# Tuning a helical minibinder against a TetR family regulator

The starting design is a 63-residue minibinder with three helices, and it has no convincing placement on its target, a TetR family transcriptional regulator from Flaviflexus. Every structure and outcome here is computed, and none has been tested experimentally. Each design is made from the best so far, the incumbent, and compared with it. Mutations are always in the binder.

Target sequence: MRTKHARDPERRQRIVNSCLDSIVEYGVAGTSHRKIAALADVPLGSMTYYFDGMEDLLREAFGLFVEERTAELGQLMGDVESAEQLRDRYVSYVSDVLLDSHRNLVLTLELYTLAARKPDFRTLTGGWMAETQEALGRFVDEETAVHLDALIEGLSLHRALGQGGMDRTFVERAFDRVMGVSA

Starting binder: SISPEAQQVGRIIGLAFAISVLKKDGASEEEIEGLKKLLEDLIRQFPDEEDQKNLREMSDEII

Backbone model:
Amino acid sequence: MRTKHARDPERRQRIVNSCLDSIVEYGVAGTSHRKIAALADVPLGSMTYYFDGMEDLLREAFGLFVEERTAELGQLMGDVESAEQLRDRYVSYVSDVLLDSHRNLVLTLELYTLAARKPDFRTLTGGWMAETQEALGRFVDEETAVHLDALIEGLSLHRALGQGGMDRTFVERAFDRVMGVSA
Amino acid sequence: SISPEAQQVGRIIGLAFAISVLKKDGASEEEIEGLKKLLEDLIRQFPDEEDQKNLREMSDEII
Repeated sequence: MRTKHARDPERRQRIVNSCLDSIVEYGVAGTSHRKIAALADVPLGSMTYYFDGMEDLLREAFGLFVEERTAELGQLMGDVESAEQLRDRYVSYVSDVLLDSHRNLVLTLELYTLAARKPDFRTLTGGWMAETQEALGRFVDEETAVHLDALIEGLSLHRALGQGGMDRTFVERAFDRVMGVSA
Repeated sequence: SISPEAQQVGRIIGLAFAISVLKKDGASEEEIEGLKKLLEDLIRQFPDEEDQKNLREMSDEII
């Protein structure tokens, strides 16, 4: 007996990745089974074969996005031994990767938009925040970890809306204020 | 391009994160309350009352 995943795992994964690509290009509102099937180069019928409607697919796609961000953070933090190393590594990651990635900015904004309207998606944003805070909490106290996460998400959302002026020095100063280190 | 709905959600959630950070940075209770009133005004601009409720709940969790 075949599961929705077992018959062609590469095709299913192409559909999930193409869903994310479609969201980056058109937003969630502009994404459809037809657009995703075209991007993934699969028959339209594959959409109902692998997924139980658009929300099931969106949850899988944004689940993958969150997993990718969490894995990146885990790799970033794997050999960190101090709050000072955390600060330097995370500032670089935020400044050079998160705030400079159109894909990250659009997907973050669209996920929060879904979570704001559909409580089922709040488990993804809540889980993402909790995982980030737990990773940071290995090196700073729990309150500081909450506020560093809030800083990153706020900067990402403002950047996605067109806010400029967030160079590395800006990010460094913001982190230092939250961590309680004065310049 | 980013839809007007997504832009409005971004303003609301971004402000909630900013309030969270400002509480850590020592903003006064008066300043925080002013920002929360702005947040509520932005939420009320959303036309659907269920969406407003969900946005408040999410904002409260962030703050």

## 1. I2Y+G14Y+F17W

I2Y+G14Y+F17W takes predicted binding down from the starting design. It puts large aromatics in the N-terminal loop and at two places on helix 1. Neither design docks reliably, so there are no contacts to explain the drop, and the mutations are discarded.

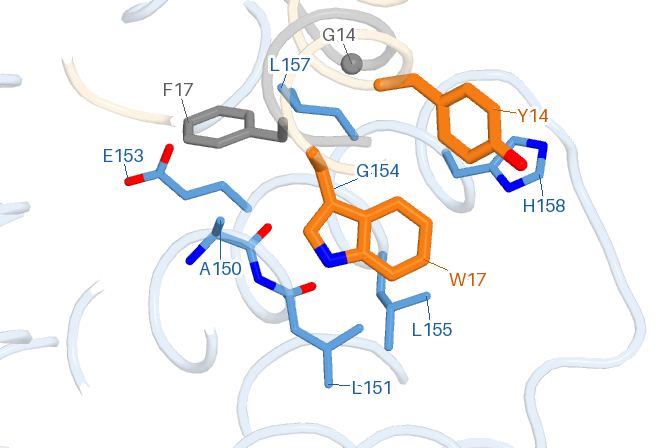
Binder mutations F17W and G14Y, old side chains gray and new ones orange, with target residues including A150, E153, G154 and L157 in blue. Only one of the repeated predictions is pictured each time, with dashes for its possible hydrogen bonds; the description keeps to bonds found in a majority of the models.

## 2. F17Y+S20N+K24R

The F17Y+S20N+K24R variant's engagement with the target likely fades. Helix 1 gains a hydroxyl, an amide and a guanidinium, all able to hydrogen bond, yet the placement remains uncertain. We cannot single out a cause, and the starting design stays.

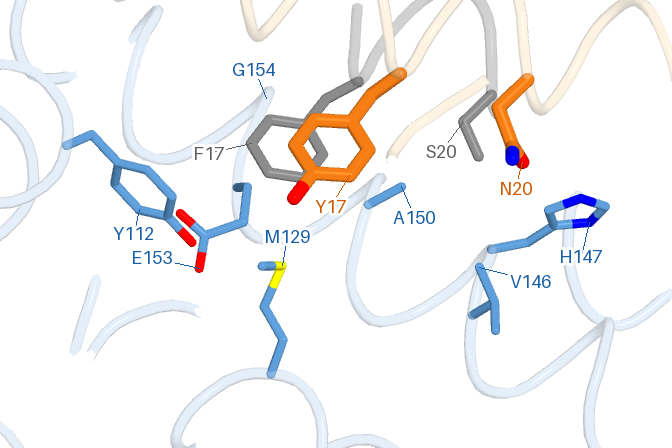
F17Y and S20N with target residues including Y112, M129, H147 and A150.

## 3. A6V

Predicted binding by the A6V variant far surpasses that of the incumbent. The binder now has a definite pose, with V6, early in helix 1, against target L109, E110 and T113. Valine's two extra methyl groups plausibly improve the fit to this partly nonpolar patch enough to settle the helix. A6V is carried forward.

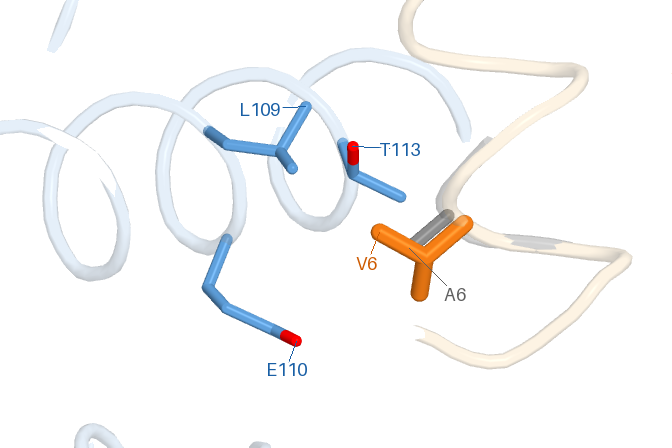
A6V with target L109, E110 and T113.

## 4. M58Q

M58Q sends predicted binding sharply down. In helix 3, M58 lies against target Y112, A115, A116 and T125. Glutamine hydrogen bonds to the backbone of Y112 and A116 and touches A115, A116 and R122, but gives up the packing on Y112 and T125. Binder V9 and N54 also stop packing on target R117, and binder I13 leaves A116. The hydrogen bonds probably cannot repay the cost of burying an amide where a nonpolar side chain sat. M58 stays.

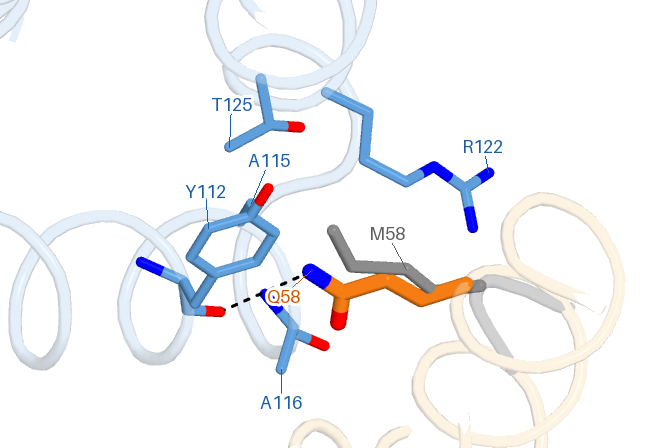
M58Q with target Y112, A115, A116, R122 and T125.

## 5. V6A+G34L+M58L

The V6A+G34L+M58L variant's engagement likely weakens a great deal. A6 only grazes the patch that valine covered, and position 34, in helix 2, has no lasting target contact as either residue. L58 keeps target A115 and A116 but misses Y112 and T125, and binder V9, I13 and N54 lose the same contacts as with M58Q. Packing thins at both 6 and 58, so we cannot apportion the loss. The incumbent stands.

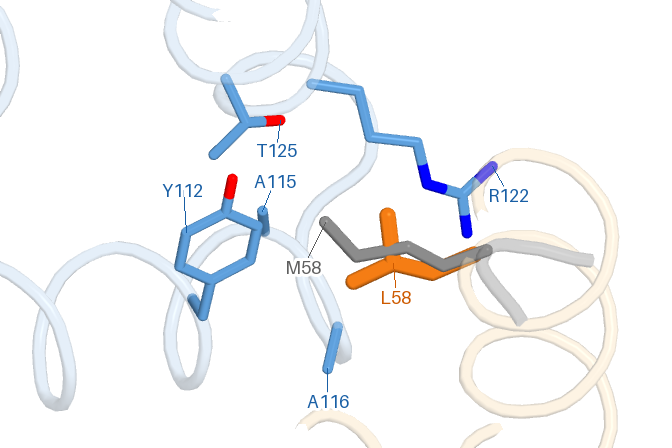
M58L with target Y112, A115, A116, R122 and T125.

## 6. V21F

Modelled binding by the V21F variant falls far behind the incumbent's. V21, in helix 1, rests on target A150 and L151. Phenylalanine keeps L151 and reaches V178 but leaves A150. Binder S20 loses its backbone hydrogen bond to target H147, while binder V9 and I13 slip off R117 and A116. Losses that far along the helix suggest the ring is too bulky and shifts it. Valine is retained.

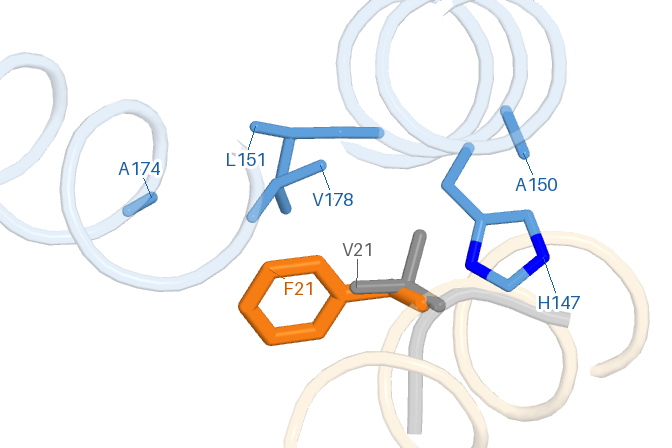
V21F with target H147, A150, L151, A174 and V178.

## 7. F46D

F46D leaves predicted binding about flat. F46, in the loop before helix 3, merely brushes target R117, whereas aspartate forms a salt bridge with it. Binder D51 gains packing on R117, but binder V9 and N54 lose theirs, and I13 leaves target A116. The gains and losses may cancel. Since those same losses accompanied steep declines earlier, they alone are unlikely to explain the declines. F46D is not kept.

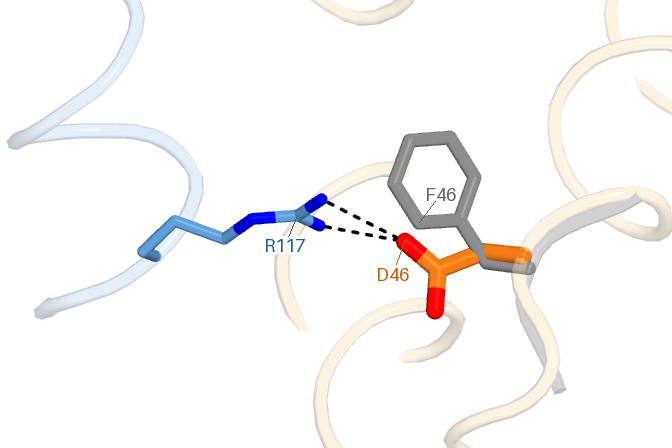
F46D with target R117.

## 8. M58F

The M58F variant's engagement likely strengthens. Phenylalanine preserves methionine's packing on target Y112, A115 and A116 and exchanges T125 for R122. A broad, rigid ring seems well suited to covering two alanines while reaching the tyrosine and the arginine. M58F joins A6V in the incumbent.

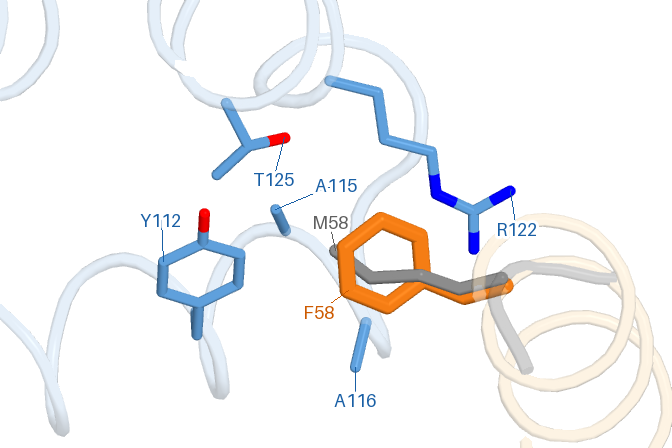
M58F with target Y112, A115, A116, R122 and T125.

## 9. V6Y+K24F+N54W

Predicted binding by the V6Y+K24F+N54W variant trails the incumbent's by a wide margin, and the pose becomes unreliable. All three original residues touch the target: V6 at L109, E110 and T113, and K24 at H147 and V178. N54, in helix 3, packs on R117 and P119 and makes hydrogen bonds involving backbone with R117 and R122. Large rings could crowd any of these sites, but none is tested alone. The incumbent is unchanged.

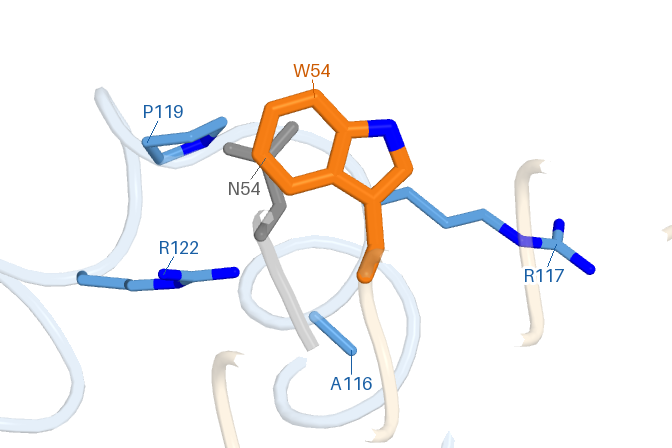
N54W with target A116, R117, P119 and R122.

## 10. F58L

F58L brings predicted binding steeply down. Leucine holds target A115 and A116 but loses Y112 and R122, and binder V9 and I13 again leave R117 and A116. This time leucine is the only change, and it shows that hydrophobicity is not enough. Methionine and phenylalanine both pack on Y112, while leucine and glutamine do not, so nonpolar reach to that tyrosine probably matters. F58 stays.

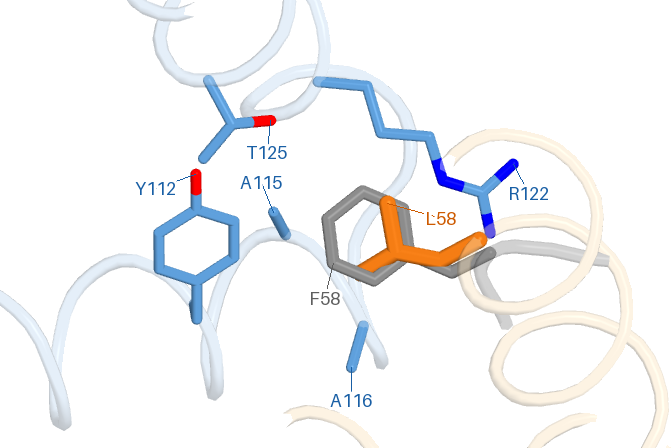
F58L with target Y112, A115, A116, R122 and T125.

## 11. R44K

The R44K variant's engagement likely holds steady. Neither residue at this helix 2 position makes persistent contact with the target, and the positive charge is conserved, so little change is understandable. The incumbent keeps R44.

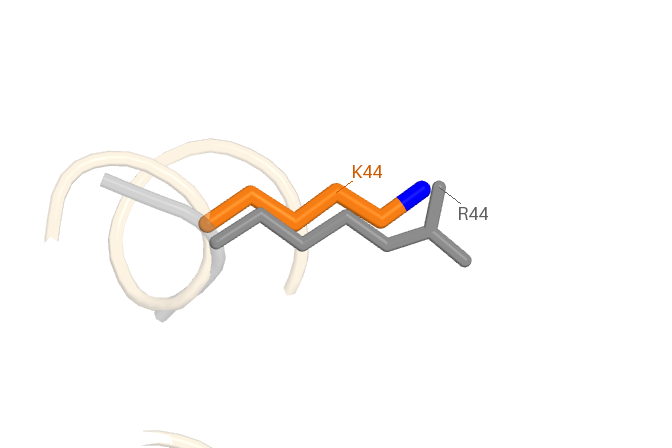
R44K, with no target residue near enough to draw.

## 12. I13M+V21M+E61Y

Computed binding by the I13M+V21M+E61Y variant falls well short of the incumbent's, with no dependable pose. In the incumbent, I13 sits on target A116 and L157, V21 sits on A150 and L151, and E61 in helix 3 just skims R122. Long, flexible methionines may fit helix 1's sites less well than compact branched residues, though the tyrosine could also contribute. None is adopted.

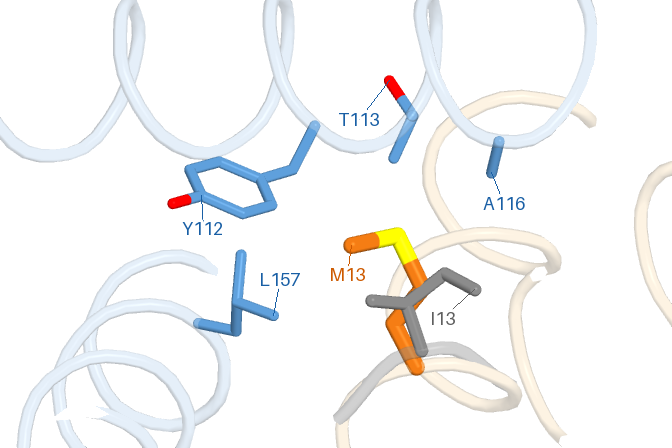
I13M with target Y112, T113, A116 and L157.

## 13. V6A+Q7K+A18K

V6A+Q7K+A18K moves predicted binding up. A6 packs only on target T113, K7 rests on L161 as glutamine did, and K18 lightly touches H158 where alanine had no stable contact. Binder I2 gains packing on target V106.

The smaller residue at 6 may let the N-terminus settle closer, and the lysines may suit a target with a net negative charge, but the contacts do not clearly explain the gain or assign it to one mutation. Valine, so helpful in the starting design, is evidently dispensable in this context. All three mutations are carried forward.

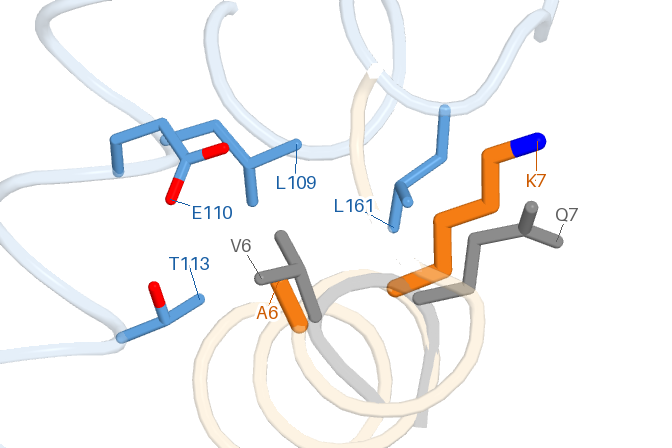
V6A and Q7K with target L109, E110, T113 and L161.

## 14. I2N

The I2N variant's engagement likely drops sharply. From the N-terminal loop, I2 packs on target V106 and L109, whereas asparagine only grazes E110. Binder R11 and K18 gain packing on target L161 and H158, but helix 3 loosens: N54 stops packing on R117, L55 leaves A116, and E57 loses its salt bridge to R122. Isoleucine appears to be a hydrophobic anchor that helps orient the whole binder, and it stays.

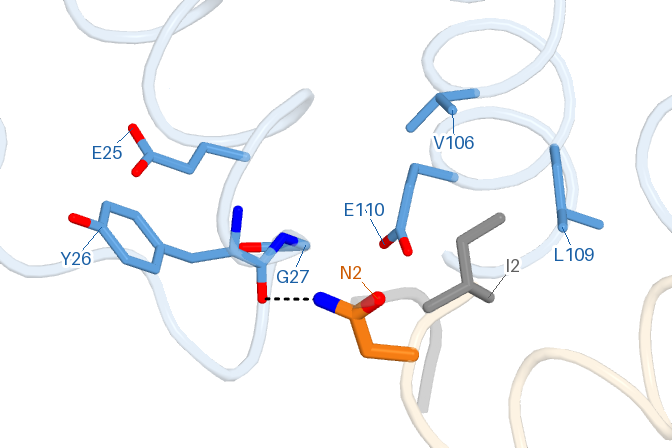
I2N with target residues including Y26, V106, L109 and E110.

## 15. I13L+F17R+F58H

Predicted binding by the I13L+F17R+F58H variant lags far behind the incumbent's, and its placement is uncertain. I13, F17 and F58 all pack on target Y112, and F17 also covers M129, A150, E153, G154 and L157. Putting a charge and a polar ring into this largely nonpolar cluster is probably costly, although we cannot separate their effects from leucine's. The mutations are discarded.

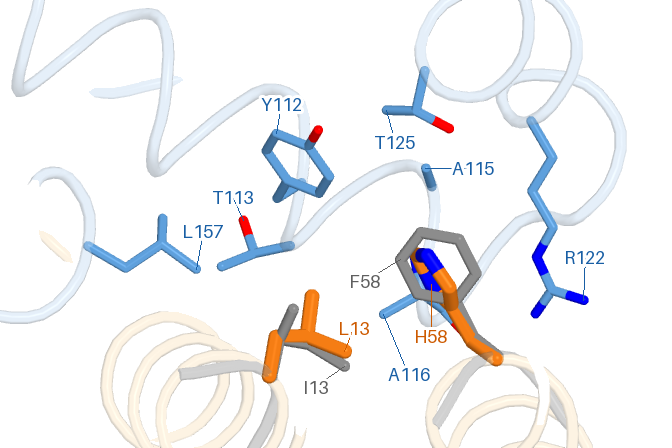
F58H and I13L, with the variant laid onto the earlier design's pose, beside target residues including Y112, A116, R122 and L157.

## The final design and what the target wants

Design 13 is the best overall, with a confidently modelled interface and far better predicted binding than the start. Because position 6 returns to alanine, its net mutations are Q7K+A18K+M58F.

Final binder: SISPEAKQVGRIIGLAFKISVLKKDGASEEEIEGLKKLLEDLIRQFPDEEDQKNLREFSDEII

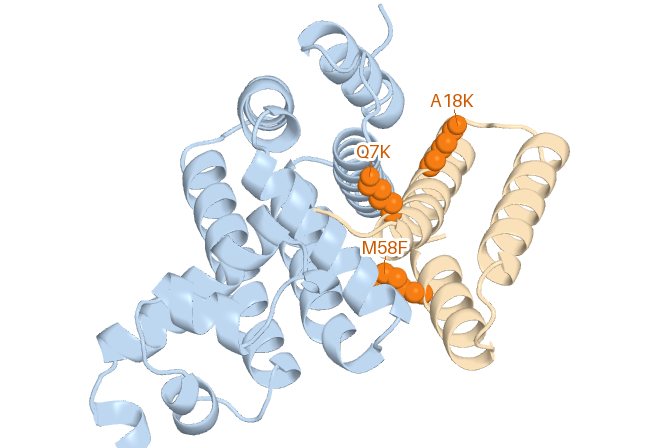
The final complex, target pale blue and binder pale orange, with side chains that differ from the start as orange spheres.

The predictions favor a nonpolar core from helices 1 and 3, with binder I13, F17 and F58 gathered around target Y112 and binder L55 on A116. At 58, phenylalanine does best, ahead of methionine, while leucine and glutamine do poorly. The case for I13 and F17 is less direct, resting on their contacts and on combined mutations. On either side of the core, the predictions favor a hydrophobic residue at 2 against target V106 and L109, a small one at 6 against T113, and a compact valine at 21 against A150 and L151.

Polar residues line the rim. Binder E5 and D51 pair with target R117, E57 pairs with R122, and N54 hydrogen bonds with both, while S1 and S20 hydrogen bond with target E25 and H147. The lysines at 7 and 18 are supported only as a package with V6A, and an extra salt bridge from 46 brings no predicted gain. The predictions argue against polar replacements at 2 and 58, a bulky ring at 21, and adding several large aromatics to the binding face at once.